Mutating a minibinder against a DUF4825 domain-containing protein

The target was a DUF4825 domain-containing protein from Savagea, and the sequence used may be one domain of it. The site centred on an exposed target strand, the turn leading into it and nearby helices, offering backbone hydrogen bonds, hydrophobic side chains and several acidic groups.

Target sequence: MAGCQSSAPTEFEQLKPYYASYVGDNSAMGAIVHLTPGSDYFKQMALTETSITLCYEAPPITSKEQQEAYNRWKPERAFAYNAAVFFLLVQNLETITFEWTNDLGMTDTYVESKEAFFEAYPELHELASERLMEQYLEKAHTLFHAS

Starting minibinder, 94 residues: SRPRLRRVPSARGTERYRAVYSPARLAKVIIAYLKSEIILVSEDGSLSDADKRARIAQAERDLATGQALVAGGDDAAIREFLKQFNLTLEALMA

Backbone model:
């Protein structure tokens, strides 16, 4: 009890300052990307008025640790989680697109519209508020098994 | 780049698209996979020597065939060769 040390901030604490941000805020969008799964693979971002495109690419794999992390990487799961985060935090976002290029140079594209996403996951939609943000993130982690 | 895209299966609530690659490009992916497979099999302590030899011999035949077909540039012949690797290609894209 005595001598409790502060720990590193939680994912929730790190993301909370970006609640109700806008697509036009490049700095906020970049911060959210950096705080979400797959940031080590992030390459570039393109913004429109209401949409975001995020491009991720496999790095050169030069260590056993990088190989093990890459083997655990599940882009479809991570991007569903990342979409849940962006749709919660970014007030005017309508569509987010993820491009993943693997270590063989082959590319898949994942398109998430806010309307279709919350229609598919009403259990997230009912938690989508500043007050319930921590519960929202916990539910998204459970739904998408994201690391 | 902006290659031609096709829709592929995805989790609910997501639209997933995959770039369409030429037969030669896909064959080069398989060639790389086979080179890696030969190494992995040769180092697999759970396989008997006979099993290793058989798997390596098959992978070496397929590798040589794929390399020759890419060099020849006949897309139809390459597509025929690739049919045996459809599941492998799906796994490599996953």
């Amino acid at each position: 009890m005595a001598g409790c040390q502060s720990s590193a901030p939680t994912e929730f604490e790190q993301l909370k300052p970006y609640y109700a941000s806008y697509v036009g805020d490049n700095s906020a969008m970049g911060a959210i990307v950096h705080l979400t799964p797959g940031s080590d693979y992030f390459k570039q971002m393109a913004l429109t008025e209401t949409s975001i495109t995020l491009c991720y690419e496999a790095p050169p794999i030069t260590s056993k640790e990088q190989q093990e992390a890459y083997n655990r990487w599940k882009p479809e799961r991570a991007f569903a989680y990342n979409a849940a985060v962006f749709f919660l935090l970014v007030q005017n976002l309508e569509t987010i697109t993820f491009e993943w290029t693997n270590d063989l140079g082959m590319t898949d594209t994942y398109v998430e519209s806010k309307e279709a996403f919350f229609e598919a996951y009403p259990e997230l939609h009912e938690l989508a508020s500043e007050r319930l943000m921590e519960q929202y993130l916990e539910k998204a982690h459970t739904l998408f098994h994201a690391s | 780049s902006r290659p031609r895209l096709r829709r592929v299966p995805s989790a609910r609530g997501t639209e997933r698209y995959r770039a369409v690659y030429s037969p030669a490009r896909l064959a080069k992916v398989i060639i790389a996979y086979l080179k890696s497979e030969i190494i992995l099999v040769s180092e697999d302590g759970s396989l008997s020597d006979a099993d290793k030899r058989a798997r390596i011999a098959q992978a070496e035949r397929d590798l040589a065939t794929g390399q020759a077909l890419v060099a020849g540039g006949d897309d139809a012949a390459i597509r025929e060769f690739l049919k045996q690797f459809n599941l492998t290609l799906e796994a490599l894209m996953a």

Every structure and every effect on binding described here was computed, and none was measured in an experiment.

In the starting model, the binder's second strand, Glu15 to Ala19, paired with target Thr107 to Val111. The preceding binder loop placed Arg12 against target Tyr121 and Glu123. At the other end, binder Tyr21, Val29, Leu92 and Met93 gathered around target Leu104 and Met106.

Round 1 tried Thr14Val in the binder loop, where the threonine lay against target Tyr110 and Glu112 and hydrogen-bonded to the latter. Predicted binding was far weaker than for the starting design, and the variant could not be placed reliably. Valine has nearly the same shape but no hydroxyl, so the polar contact probably mattered.

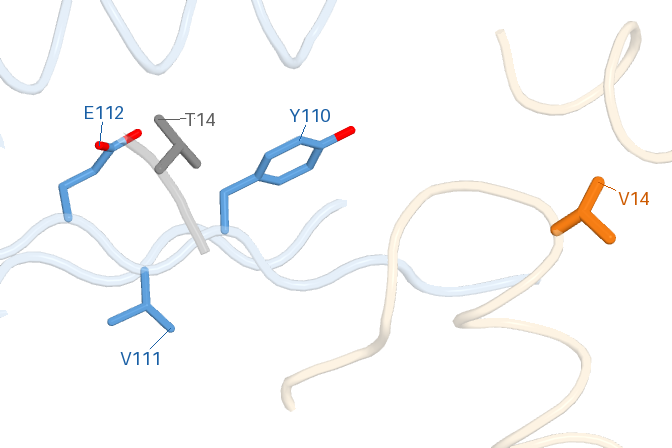
Thr14Val overlaid on the earlier pose, with the old side chain gray, the new one orange and target Tyr110, Val111 and Glu112 blue. In every panel, a dashed line is a polar contact in that particular model; the description keeps to bonds found in a majority of the models.

Round 2 made Ser10Ala in the same loop, at a serine that only grazed target Glu76. The variant came out far behind the start in the prediction, with no dependable binding geometry. So slight a contact did not explain the loss.

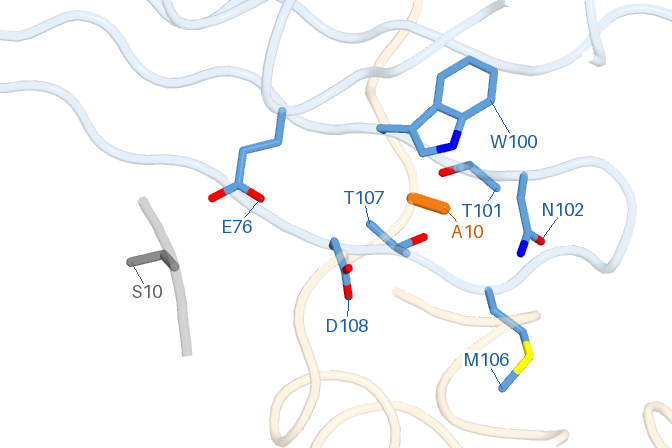
Ser10Ala overlaid on the earlier pose, with target residues including Glu76, Trp100 and Asp108.

Round 3 tested Ala11Ser at the next loop position, whose backbone hydrogen-bonded to target Glu76. The mutation was predicted to be harmless but no improvement, and the starting design stayed. Serine kept the backbone bond and added a side-chain bond to Glu76, which perhaps only repaid the cost of displacing water.

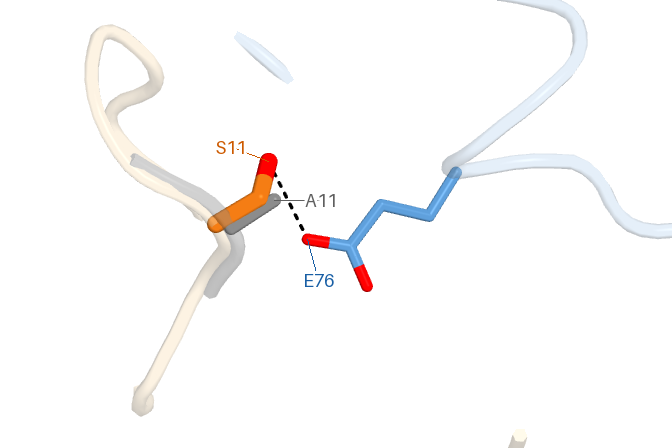
Ala11Ser beside target Glu76.

Round 4 combined Glu15Gln, Arg16His and Leu92Ile. On the binder strand, Glu15 paired with the backbone of target Val111, while Arg16 formed salt bridges with target Glu76 and Asp108 and both bonded to and rested on Tyr110. Binder Leu92, in the third helix, touched target Leu104 and made a backbone hydrogen bond to Asn102. The combination was far inferior to the start by the score and gave no trustworthy complex. Histidine, shorter and mostly neutral, would probably lose the salt bridges, but the mutations were not separated.

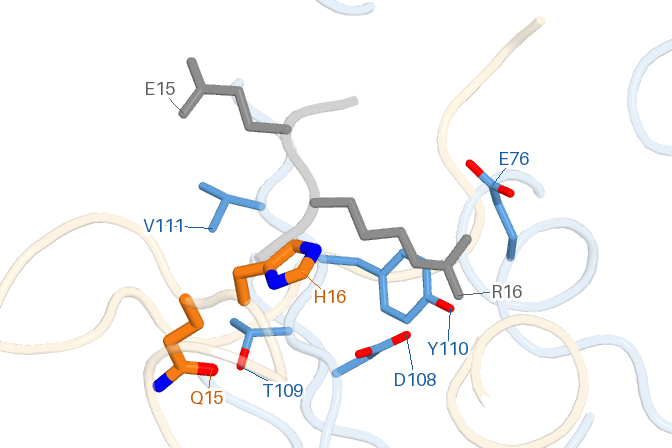
Arg16His and Glu15Gln overlaid on the earlier pose, near target Glu76, Asp108, Tyr110 and Val111.

Round 5 joined Tyr17Leu and Tyr21His with Leu92Ile. Binder Tyr17 paired with the backbone of target Thr109 and covered Val111. Binder Tyr21, just beyond the strand, leaned on target Met106 and bonded to the Thr107 backbone. This design was predicted to bind far worse than the start, and its placement was uncertain. Loss of tyrosine packing was one possible cause, and Leu92Ile, shared with the previous round, was another.

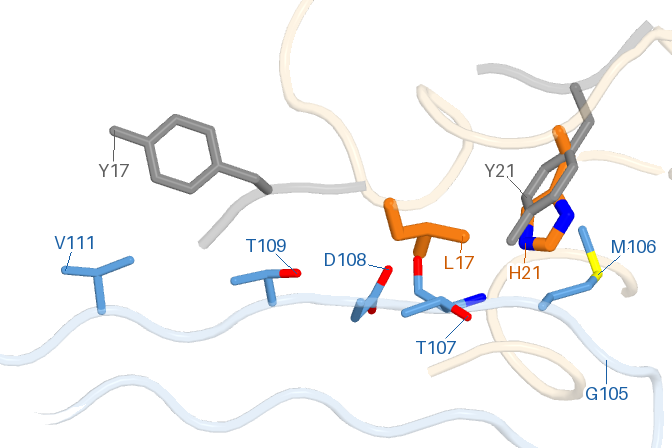
Tyr17Leu and Tyr21His overlaid on the earlier pose, near target Met106, Thr107, Thr109 and Val111.

Round 6 introduced Ala11Asp, Ala19Lys and Val29Ile. The two alanines made backbone hydrogen bonds to target Glu76 and Thr107, respectively, and the valine, in the first helix, met target Met106. Predicted binding was much weaker than at the start, with no reliable pose. Aspartate may have been repelled by Glu76, though no single mutation could be blamed.

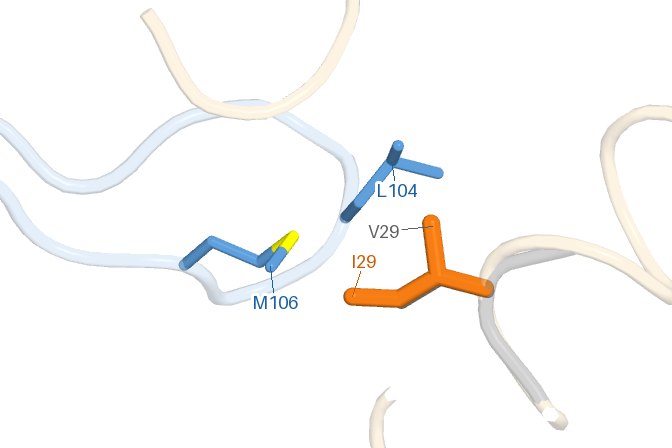
Val29Ile overlaid on the earlier pose, beside target Leu104 and Met106.

Round 7 made Leu92Gly, removing the binder side chain that touched target Leu104. It was predicted to be very harmful, and no convincing complex emerged. Glycine offers no hydrophobic side chain and tends to loosen helices, and either could have contributed. The start remained the best design so far.

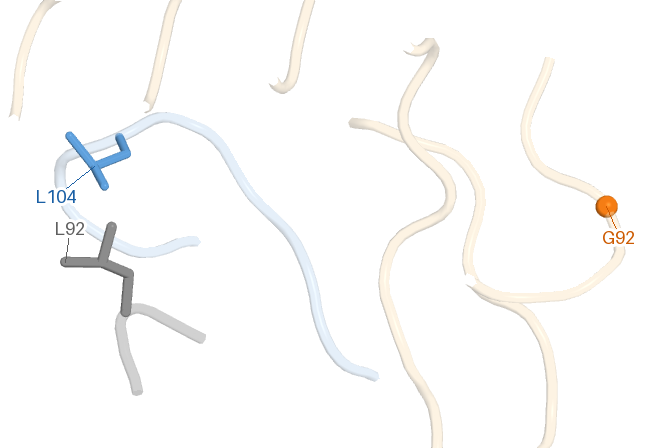
Leu92Gly overlaid on the earlier pose, beside target Leu104.

Round 8 placed Ala19Pro at the end of the binder strand, where alanine paired with the backbone of target Thr107. The variant came out ahead in the prediction and became the best design so far. Proline, which has no amide hydrogen, only brushed Thr107, and the backbone bond from binder Leu92 to target Asn102 also disappeared. These losses did not explain a gain; the ring may have steadied the end of the strand.

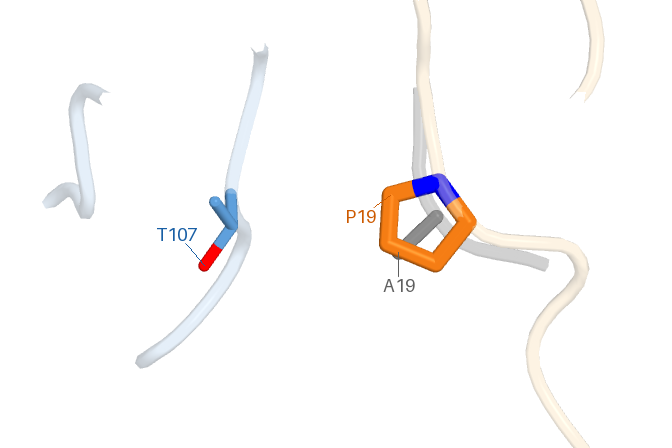
Ala19Pro beside target Thr107.

Round 9 added Ala11Ser, Ser36Lys and Gly66Ala to the proline design. Binder Ala11 touched target Glu76 and bonded to it through the backbone, while Ser36 in the first helix and Gly66 in the second had no lasting target contact. Predicted binding was far stronger, and all three mutations were carried forward.

Binder Lys36 formed a salt bridge with target Asp103, hydrogen-bonded to Gln67 and lay against Ile61. Nearby, binder Ile39 and Leu40 gained contact with target Thr62 and Ser63. Binder Ser11 again added its bond to Glu76, and Ala66 stayed off the interface, where it may have stabilized its helix. The long, positive lysine seemed the likeliest contributor, especially as Ala11Ser alone had been neutral earlier, but it was never isolated.

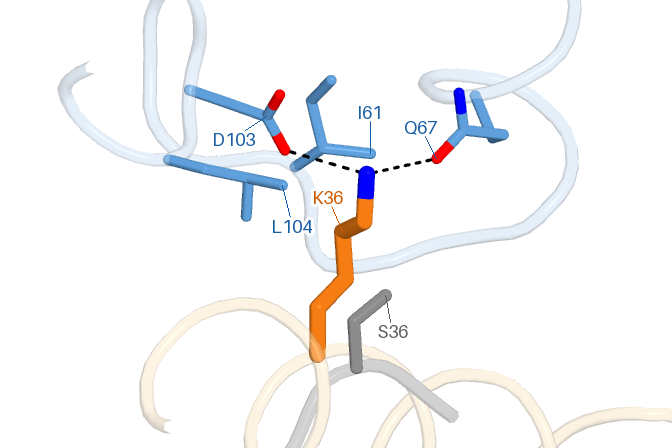
Ser36Lys among target Ile61, Gln67, Asp103 and Leu104.

Round 10 tried Lys36Arg, replacing the lysine that reached target Ile61, Gln67 and Asp103. By the score it was level with the best design so far, and lysine stayed. Arginine kept the salt bridge and the Ile61 contact, lost the Gln67 bond and touched target Leu104. A long positive side chain therefore seemed more important than that hydrogen bond.

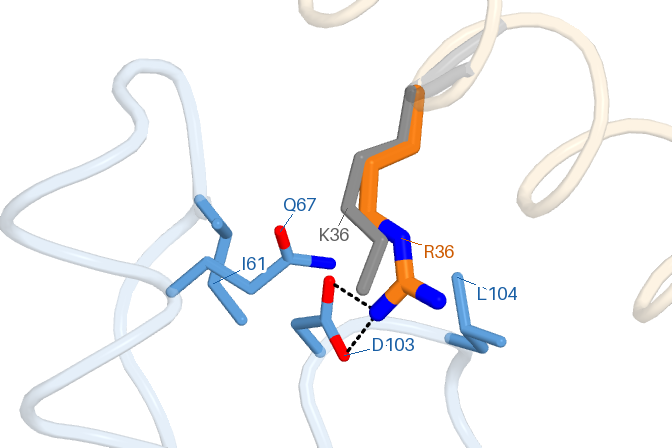
Lys36Arg among target Ile61, Gln67, Asp103 and Leu104.

Round 11 made Ala32Arg in the first helix, where alanine sat against target Leu104. Predicted binding hardly changed, and the mutation was not kept. Arginine preserved the packing and bonded to the Leu104 backbone, a gain possibly offset by the cost of ordering a flexible side chain.

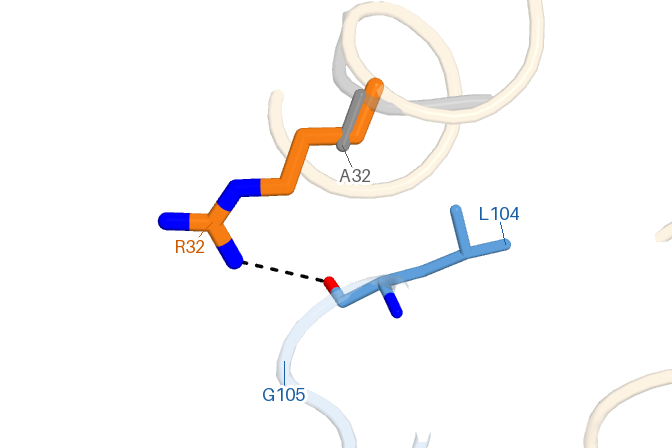
Ala32Arg beside target Leu104 and Gly105.

Round 12 tested Glu15Leu at the strand position paired with target Val111. It was predicted to be harmless, without benefit, so glutamate remained. Leucine made the same backbone bond, suggesting that the side chain mattered little here.

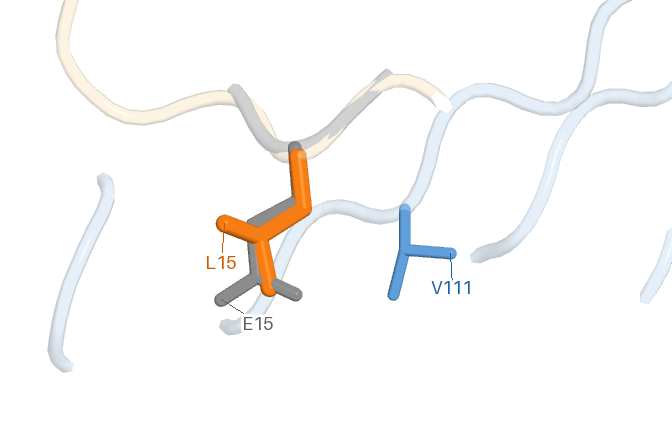
Glu15Leu beside target Val111.

Round 13 combined Ser11Leu, Glu15Lys and Ala32Val, at residues contacting target Glu76, Val111 and Leu104, respectively. The variant came out about even with the best design so far in the prediction and was set aside. Binder Leu11 traded a side-chain hydrogen bond for packing, and binder Ser10 gained a bond to Glu76. Both backbone bonds and the Leu104 contact survived, which probably explained the tolerance.

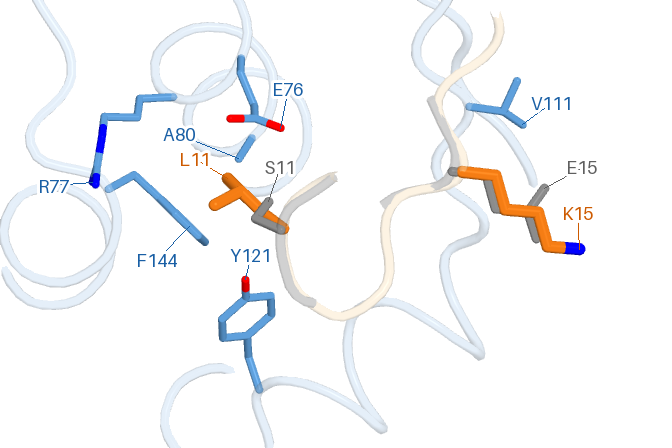
Ser11Leu and Glu15Lys with target residues including Glu76, Val111 and Tyr121.

Round 14 made Arg16Ser on the binder strand, where arginine held a salt bridge with target Asp108 and both packed against and bonded to Tyr110. The variant was predicted to bind worse than the best design so far. Serine still touched Tyr110 but lost both polar interactions, apparently lacking the reach and charge for them.

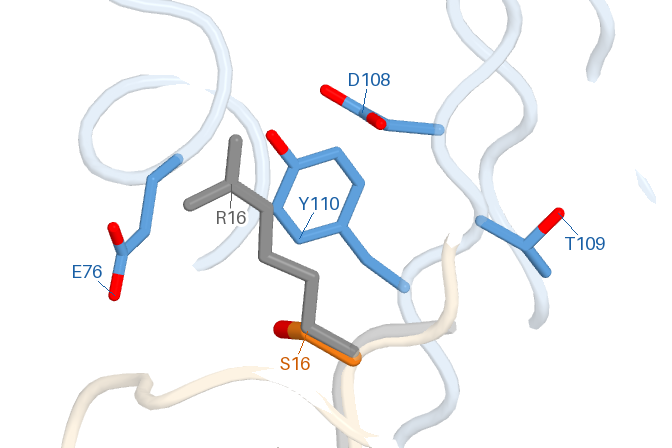
Arg16Ser near target Glu76, Asp108, Thr109 and Tyr110.

Round 15 brought together Ser10Lys, Arg12Phe and Arg16Ala. Binder Ser10 skimmed target Glu76, and Arg16 engaged target Asp108 and Tyr110. Binder Arg12 formed a salt bridge with target Glu123, bonded to the Ala120 backbone and rested on Tyr121. The combination was inferior by the score and was dropped. Lys10 found no steady partner, Ala16 kept only its Tyr110 packing, and binder Ser11 lost its backbone bond to Glu76. Phe12 retained a backbone bond to Tyr121 but settled against target Glu76, Arg77, Phe144 and His145. That packing seemingly did not repay the lost polar contacts, although removing Arg16 might alone have explained the decline.

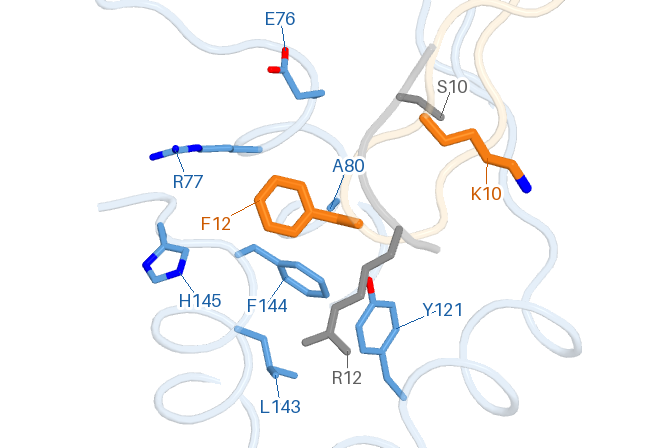
Arg12Phe and Ser10Lys, with the old binder overlaid on the new pose, near target Glu76, Arg77, Tyr121, Phe144 and His145.

The best design overall came from round 9. It carried Ala11Ser, Ala19Pro, Ser36Lys and Gly66Ala, had a confidently modelled interface and was predicted to bind far better than the start.

Final sequence: SRPRLRRVPSSRGTERYRPVYSPARLAKVIIAYLKKEIILVSEDGSLSDADKRARIAQAERDLATAQALVAGGDDAAIREFLKQFNLTLEALMA

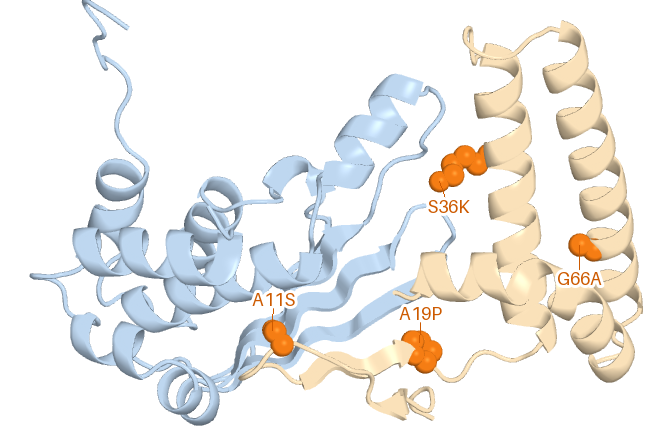
The final complex, with the target pale blue, the binder pale orange and side chains that differ from the start as orange spheres.

The predictions favored a binder that paired its backbone with target Thr109 and Val111 and met the surrounding acidic groups with long positive side chains: Arg12 at target Glu123, Arg16 and Arg18 at Asp108, and lysine or arginine at position 36 for Asp103. They also favored a hydroxyl at binder position 14 for target Glu112, and proline at the strand's end. In the best model, binder Tyr21, Val29, Ala32, Tyr33, Leu92 and Met93 gave hydrophobic cover to target Leu104 and Met106, while binder Ile39, Leu40 and Asp44 extended the interface to target Thr62, Ser63 and Lys64.

Binder positions 11, 15 and 32 accepted varied side chains, and extra hydrogen bonds at 11 or 32 brought no predicted gain alone. The predictions argued against shortening Arg16, stripping the side chain from Leu92, or removing the hydroxyl of Thr14 or, for unclear reasons, Ser10. The evidence against replacing Arg12, Tyr17 or Tyr21, or putting an acid at position 11, came only from combined mutations and was less certain.